# A nanobody against a RelE/StbE-family toxin

Our target was an alphaproteobacterial protein of the RelE/StbE family, the toxin half of a toxin-antitoxin pair. The sequence used here may be only one domain of it.

Target: MGVPGHQGVKVEYSARARRDLELAEAEMAARSPSGARRVLLRLAKRIHDLVDMPFQGRISRVAGARELVVTRTPYIVFYNVTDDVVTILTVRHAARKPLG

The binder was a nanobody, a single antibody domain that reads its target mainly through three loops, CDR1, CDR2 and CDR3. Residues are numbered sequentially along each chain.

Starting nanobody: QVQLVESGGGLVQAGGSLRLACIASGRTSSILAIAWFRQAPGKEREFVAAIYPGIDFAYYGESVKGRFTISRDNAKNTVYLQMNRLKPEDTAVYFCAAATPDSSEYDWDDAFTFWGQGTQVTVSS

Computed backbone of the complex, before any changes:
């Protein structure tokens, strides 16, 4: 397995992914502020796991991307891996139509 | 292990400002989130604000949104809470807390396993 060491892998966020997280938080907080905090923590944990296991997400229909299902949330994280960088591309609600 | 020390509390008149600091040490690279909580005498602990350092994303409780700003300085392993337009009801002991990947549960109450000792904020009318 060509997985880089955990100390060398960086996680970066696209502008789209940052906006997606803001919108997701706002939507969740309107219904349950405590639920929004819980979901954000789960997202943070699953994304952190990519430092050690960058290829754990399934290959996406979007070329060059992988998908990470965040359990106990309705969200899927789309990301790619280039060299030692994991780039979070978008965060989408699982009930939406697949990308591409 | 993570250690947290709060500072910056004190007495301030209503309408004033304070900046709290949460200084982290130990295994700080494992921190998923730093949150501020507060507790007034006889009341339950209340969530105030959180920052997710990996994504630099901030989240606020409704009672403080628009008045408080959370930020971080990774070079100093410090998270700040800028508190503006303070009201007497903001009077409380403020605690910072950290969540790390070691928790098997990510329910909010169980995820924050490292806590500072707290710093008193008193807002006079």
């Amino acid at each position: 397995m060509g997985v880089p060491g955990h100390q060398g892998v960086k996680v970066e966020y696209s502008a789209r992914a940052r906006r997606d997280l803001e919108l997701a938080e706002a939507e969740m907080a309107a219904r349950s502020p405590s639920g929004a905090r819980r979901v954000l923590l789960r997202l943070a944990k699953r994304i952190h796991d990519l430092v050690d296991m960058p290829f754990q997400g399934r290959i996406s229909r979007v070329a060059g991307a992988r998908e990470l299902v965040v359990t106990r949330t309705p969200y899927i994280v789309f990301y790619n891996v280039t060299d030692d960088v994991v780039t979070i591309l978008t965060v989408r609600h699982a009930a939406r139509k697949p990308l591409g | 292990q993570v250690q947290l020390v709060e500072s910056g509390g004190g007495l301030v008149q209503a309408g004033g400002s304070l900046r709290l600091a949460c200084i982290a040490s130990g295994r700080t690279s494992s921190i998923l989130a730093i949150a501020w909580f507060r507790q007034a005498p006889g009341k339950e602990r209340e969530f105030v604000a959180a920052i997710y350092p990996g994504i630099d994303f901030a989240y606020y409780g409704e009672s403080v949104k628009g008045r408080f700003t959370i930020s971080r300085d990774n070079a100093k392993n410090t998270v700040y809470l800028q508190m503006n337009r303070l009201k007497p009801e903001d009077t409380a002991v403020y605690f910072c807390a950290a969540a790390t990947p070691d928790s098997s549960e990510y329910d909010w109450d169980d995820a924050f396993t490292f806590w500072g000792q707290g710093t008193q904020v008193t807002v006079s009318s």

No binding was measured for anything that follows: the structures and the effects on binding are all computed.

The site is mostly helical. One target helix supplies Arg18, Leu21, Glu22 and Glu25; further helical residues run from Pro33 to His48. Tyr13 comes from a strand. The surface is therefore mixed: a greasy strip around Leu40, Leu41 and Ala44, many positive charges, including Arg37, Arg42 and Lys45, and a small acidic patch at Glu22 and Glu25.

In the starting model, CDR2 covered much of this with Tyr52, Ile55, Phe57 and Tyr59. Leu32 of CDR1 sat against Leu41, Lys45 and His48, while CDR3 lay near the arginines and Lys45. Each design below was compared with the working design, meaning the best so far, and replaced it only if it was predicted to bind better.

## CDR2 and CDR3 at the edges of the site

The first design carried two mutations, Phe57 to Tyr in CDR2 and Tyr106 to Trp in CDR3. Predicted affinity was about unchanged, so the working design stayed. Tyr57 lost its contact with the target's Leu21 but kept Glu22, Glu25 and Leu40, and hydrogen-bonded to Glu25. Trp106 exchanged Arg42 for Leu41 and still touched Lys45. Perhaps these small gains and losses cancelled out; the pair can't tell us what either did alone.

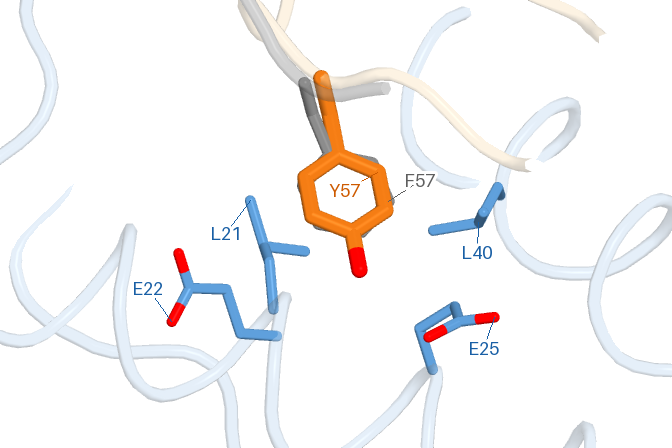
Phe57 to Tyr, with the old side chain in gray, the new one in orange and target residues Leu21, Glu22, Glu25 and Leu40 in blue. Only one of the repeated predictions is pictured each time, with dashes for its possible hydrogen bonds; the text goes by what most predictions agree on, which may be fewer bonds.

Next came Gly54 to Asn with Ile55 to Arg, neighbors in CDR2. This was a far poorer predicted binder, and it was dropped. Ile55 had rested on the target's Tyr13, with Gly54 just within reach of the same residue. The model gave no trustworthy placement for the double mutant, so we have no new contacts to read. One plausible reason is that Arg55 brought a positive charge towards a surface already rich in them.

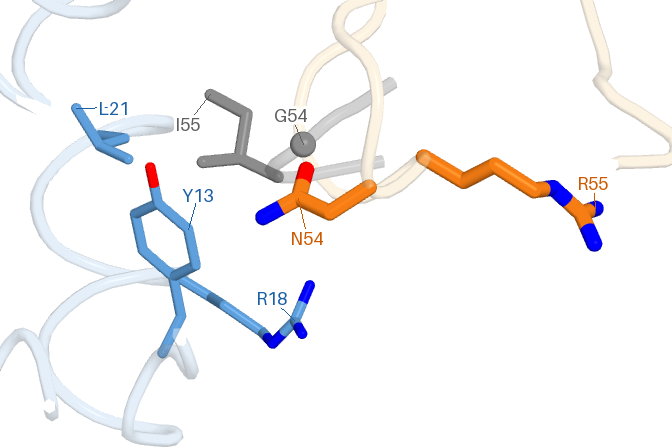
Ile55 to Arg and Gly54 to Asn, laid onto the earlier design's pose, with target residues Tyr13, Arg18 and Leu21.

The third design changed CDR3 twice: Asp107 to Val and Ala111 to Met. Predicted binding was about as strong as before, and the working design was kept. Asp107 had made only slight contact with the target's Arg42, and Val107 made none that lasted. Met111, longer than alanine, settled against Leu41. Elsewhere Trp108 gained Arg38 while Tyr106 lost Arg42, so the overall contact simply seems to have been redistributed.

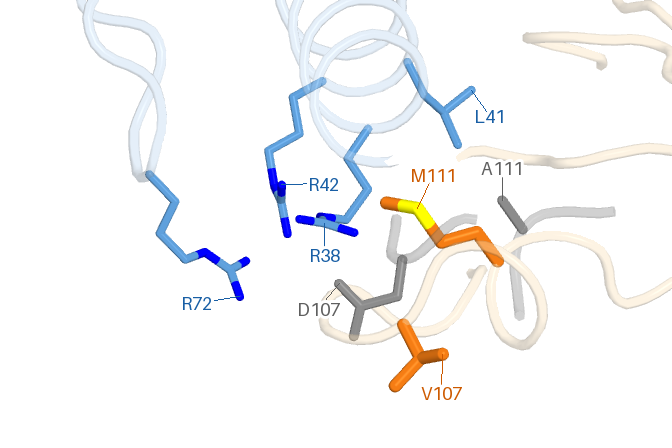
Ala111 to Met and Asp107 to Val, with target residues Arg38, Leu41, Arg42 and Arg72.

## Position 52 and its surroundings

Now to the middle of CDR2. Tyr52 lay on the target's Leu40 and Leu41, and its side chain hydrogen-bonded to the backbone of Arg37. The next design combined Tyr52 to Thr with Tyr106 to Trp, and its predicted binding was weaker. It was not carried forward. Thr52 had no lasting contact with the target, whereas Trp106 held on to Arg42 and Lys45. The loss of a large ring from the greasy strip may be the reason, though the two mutations were made together.

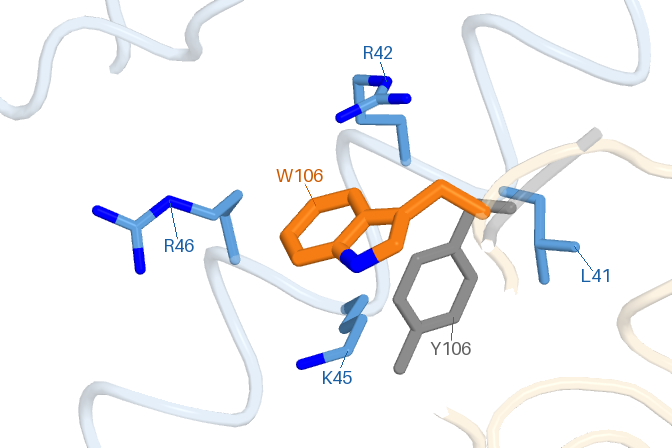
Tyr106 to Trp, with target residues Leu41, Arg42, Lys45 and Arg46.

Tyr52 to Val was then paired with Trp108 to Phe in CDR3. It, too, was a poorer predicted binder, leaving the working design in place. Val52 lost all of Tyr52's steady contacts; Phe108 still lay against the target's Arg37, as Trp108 had. The whole pose also shifted, so the result can't be pinned on either mutation.

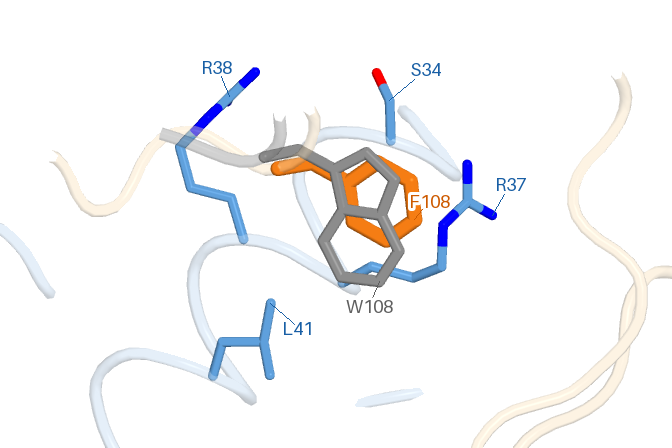
Trp108 to Phe, with target residues Ser34, Arg37, Arg38 and Leu41.

Tyr59 to Phe was a single mutation, removing one hydroxyl from CDR2. Predicted affinity barely moved, and the working design stood. Phe59 kept its contacts with the target's Glu25, Ala36, Arg37 and Leu40, but lost the side-chain hydrogen bond to the backbone of Pro33. That suggests the ring's contacts mattered more here than this one bond, although Tyr52 also picked up a hydrogen bond, to the backbone of Leu41.

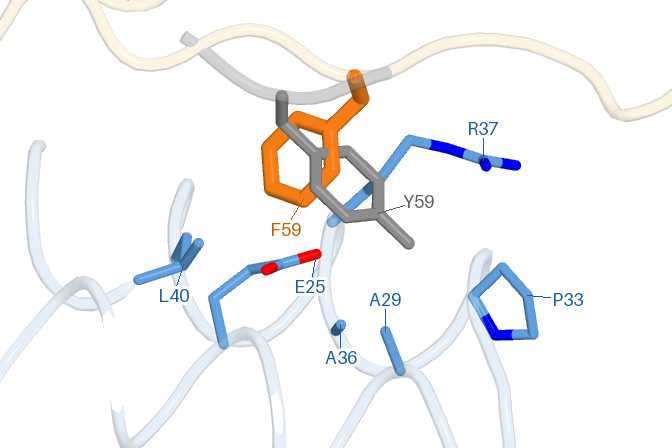
Tyr59 to Phe, with target residues Glu25, Ala29, Pro33, Ala36, Arg37 and Leu40.

Tyr52 to Ile then tested position 52 alone. It came out level with the working design, which was retained. Ile52 kept the target's Leu40 but gave up Leu41 and the hydrogen bond to Arg37's backbone. A bulky greasy side chain seems able to stand in for tyrosine here, perhaps helped by a new hydrogen bond from the backbone of Ser103 to Lys45.

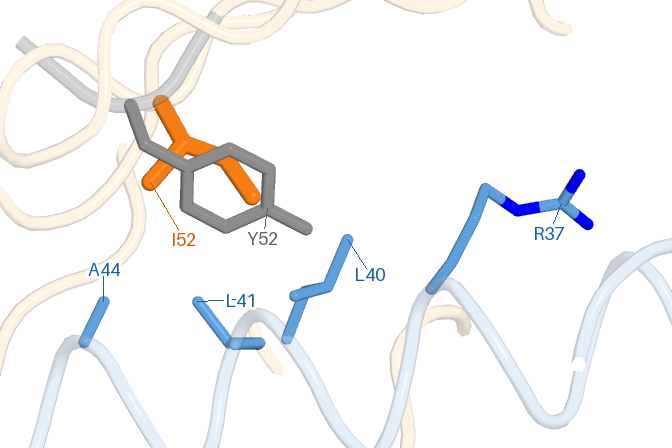
Tyr52 to Ile, with target residues Arg37, Leu40, Leu41 and Ala44.

## CDR1 and the acidic patch

Leu32 was the main CDR1 contact, set among the target's Leu41, Lys45 and His48. Leu32 to Asn was predicted to weaken binding severely, and it went no further. The model could not place this variant with confidence, so the replacement contacts are unknown. A likely explanation is that polar asparagine is a poor substitute for leucine beside Leu41.

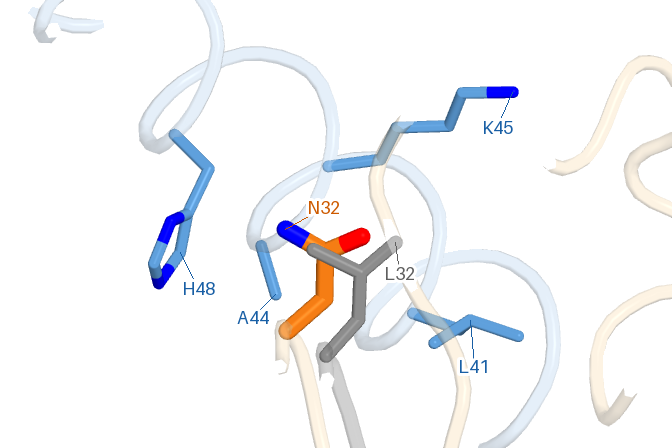
Leu32 to Asn, with target residues Leu41, Ala44, Lys45 and His48.

Phe57 to Lys put a positive charge beside the target's two glutamates. Predicted binding was weaker all the same, and the working design remained. Lys57 did form salt bridges with Glu22 and Glu25, but the packing on Leu21 and Leu40 was gone. The inference is that the charge pairing did not repay the lost greasy contact.

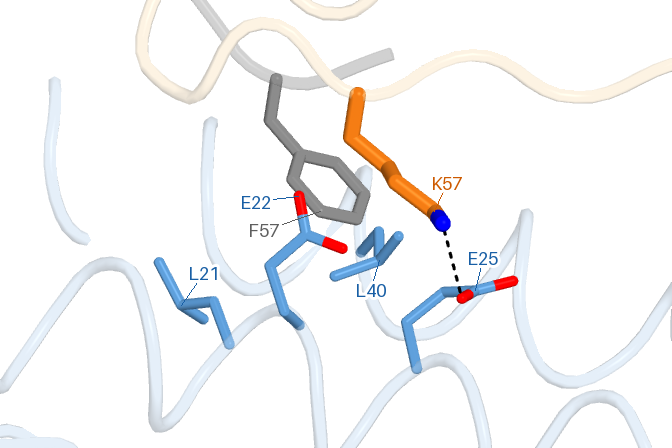
Phe57 to Lys, with target residues Leu21, Glu22, Glu25 and Leu40.

## The greasy strip and the base of CDR3

Two mutations came together next: Tyr52 to Phe in CDR2 and Pro101 to Val in CDR3. This was a better predicted binder and became the working design. Phe52 kept the target's Leu40 and Leu41 without the hydrogen bond to Arg37's backbone. Val101 touched His48 as well as Lys45, and Asp56 formed a salt bridge with Arg18. Greasy contact on both loops may have helped, but the shares of the two mutations are unknown.

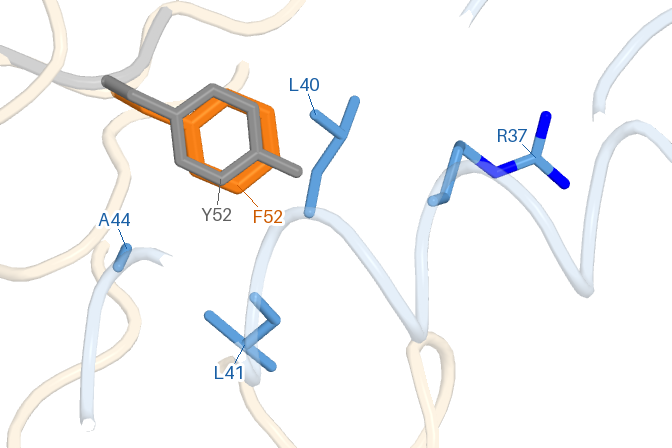
Tyr52 to Phe, with target residues Arg37, Leu40, Leu41 and Ala44.

On that background, Gly54 to Ala was joined by Trp108 to Phe. Predicted affinity rose again, and both mutations were carried forward. Ala54 kept the backbone hydrogen bond to the target's Tyr13, and its small side chain now met Ala44 and His48. Phe108 covered Leu41 as well as Arg37. The added methyl group at position 54 may have filled a little space, but this pair can't be separated either.

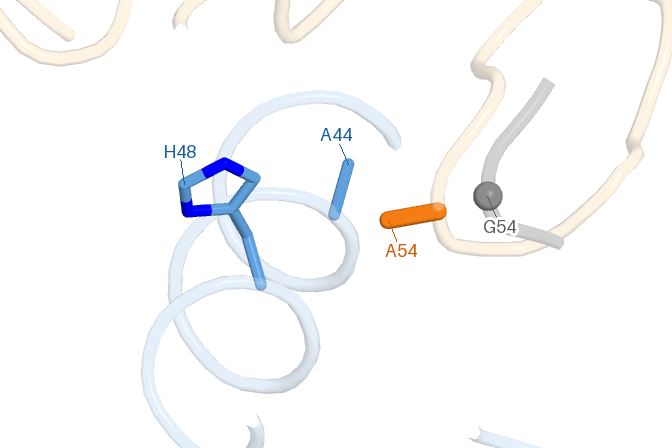
Gly54 to Ala, with target residues Ala44 and His48.

Pro53 to Ile followed, alone, between those two CDR2 positions. It was predicted to strengthen binding, so Ile53 joined the working design. The contacts don't explain why. Neither Pro53 nor Ile53 had a steady contact with the target; Ala54 gained Ile47, while Asp56 lost its salt bridge with Arg18 and Phe108 lost Leu41.

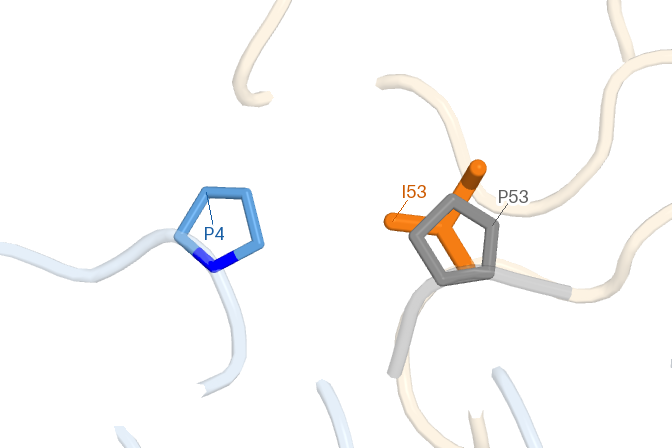
Pro53 to Ile, with target residue Pro4.

## Position 52 again, and the tip of CDR3

Phe52 now lay on the target's Leu40, Leu41 and Ala44. Phe52 to Asn made a far poorer predicted binder, and the working design was unchanged. Asn52 did hydrogen-bond to the backbone of Leu40, but all the packing by Phe52 was lost, and Ala54 let go of Ile47 and His48. A polar side chain is probably a bad match for this greasy strip.

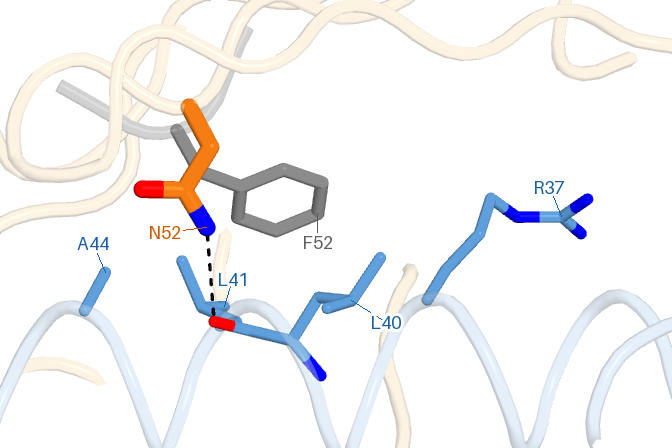
Phe52 to Asn, with target residues Arg37, Leu40, Leu41 and Ala44.

Phe52 to Val was combined with Tyr106 to Asp. Here predicted affinity fell sharply, and the design was set aside. Val52 only grazed the target's Leu40 and Ala44. Asp106 stayed on the fringe near Arg38 and Arg72, much as Tyr106 had. Valine may be too small to replace the ring, though the second mutation leaves that open. A new salt bridge between Glu105 and Lys45 did not rescue the design.

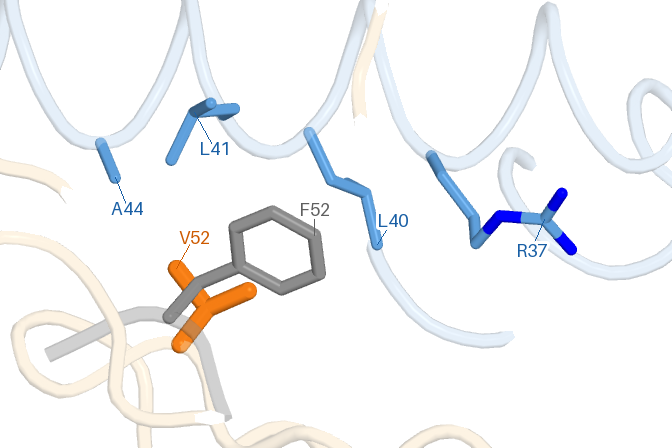
Phe52 to Val, with target residues Arg37, Leu40, Leu41 and Ala44.

The next design changed two neighbors in CDR3, Glu105 to Gln and Tyr106 to Leu. Predicted binding held steady, with no change to the working design. Glu105 had touched the target's Arg42 and hydrogen-bonded to it through its backbone; Gln105 had no lasting contact, and neither did Leu106. This edge of the interface appears tolerant, at least to these two changes together.

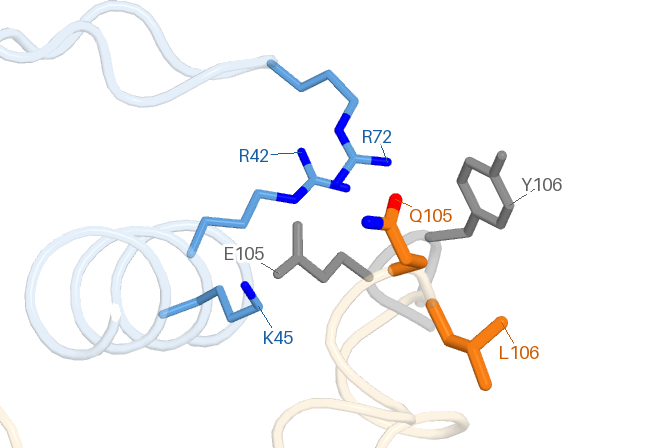
Glu105 to Gln and Tyr106 to Leu, with target residues Arg42, Lys45 and Arg72.

## The pocket around Ile55

Ile55 had by now settled among the target's Tyr13, Leu43, Ala44 and Ile47, with a backbone hydrogen bond to Arg18. Ile55 to Trp was a poorer predicted binder, and Ile55 stayed. Trp55 actually reached Leu21 and Leu40 and hydrogen-bonded to Tyr13. But it lost Ile47 and the bond to Arg18, while Ala54 lost its backbone bond to Tyr13 and its contact with Ala44. The large side chain may have disturbed its neighbors more than it helped.

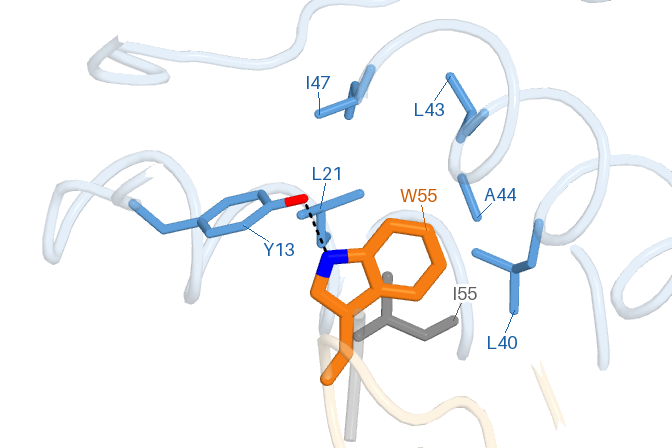
Ile55 to Trp, with the old binder laid onto the new pose and target residues Tyr13, Leu21, Leu40, Leu43, Ala44 and Ile47.

The last design paired Phe52 to Leu with Phe108 to Glu. It was predicted to weaken binding, and was not kept. Leu52 held the target's Leu40 and Ala44 but not Leu41. Glu108 gave up the packing on Arg37 and only brushed Arg38. Lost greasy contact at both positions is a reasonable reading, but their effects can't be divided.

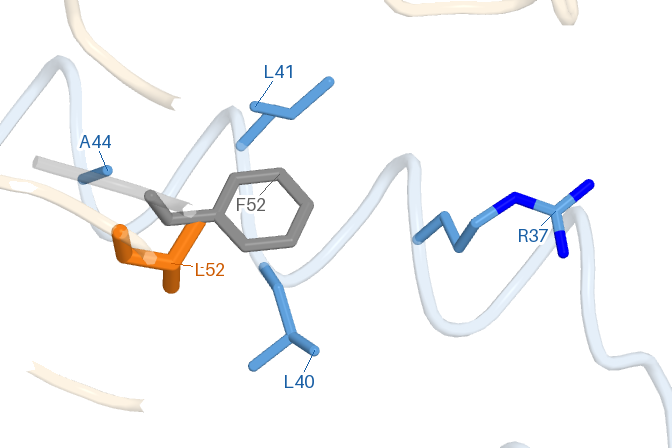
Phe52 to Leu, with target residues Arg37, Leu40, Leu41 and Ala44.

The overall best was therefore the design with Phe52, Ile53, Ala54, Val101 and Phe108, a far better predicted binder than the starting nanobody.

Final nanobody: QVQLVESGGGLVQAGGSLRLACIASGRTSSILAIAWFRQAPGKEREFVAAIFIAIDFAYYGESVKGRFTISRDNAKNTVYLQMNRLKPEDTAVYFCAAATVDSSEYDFDDAFTFWGQGTQVTVSS

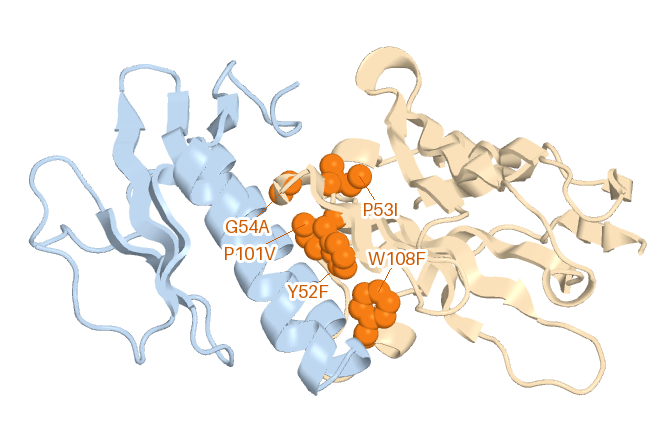
The whole final complex, with the target in pale blue, the binder in pale orange and the side chains that differ from the start as orange spheres.

## What this target wants from a binder

The predictions favor a greasy CDR2 laid along the target's helices. At position 52, they favor phenylalanine over Leu40, Leu41 and Ala44. Isoleucine matched tyrosine there, but asparagine did badly, and threonine, valine and leucine appeared only in weaker designs that carried a second mutation.

Position 55 wants a medium-sized greasy side chain near Tyr13 and Ala44: tryptophan was predicted to be worse, and arginine fared very badly alongside Asn54. Alanine at 54 looks suitable, and isoleucine at 53 helped for reasons the contacts don't show.

At position 57, keep an aromatic ring beside Leu21, Glu22, Glu25 and Leu40; lysine's salt bridges were not enough. At 59, the ring seems to be what counts, since phenylalanine did as well as tyrosine. In CDR1, keep Leu32 and avoid asparagine.

CDR3 advice is less certain, because every mutation there came with another. Val101 and Phe108 belong to the best design, and glutamate at 108 appeared only in a weaker one. Positions 105 and 106 look more forgiving. Overall, the predictions favor keeping greasy contact in the center, and not trading it away for a single polar bond or salt bridge.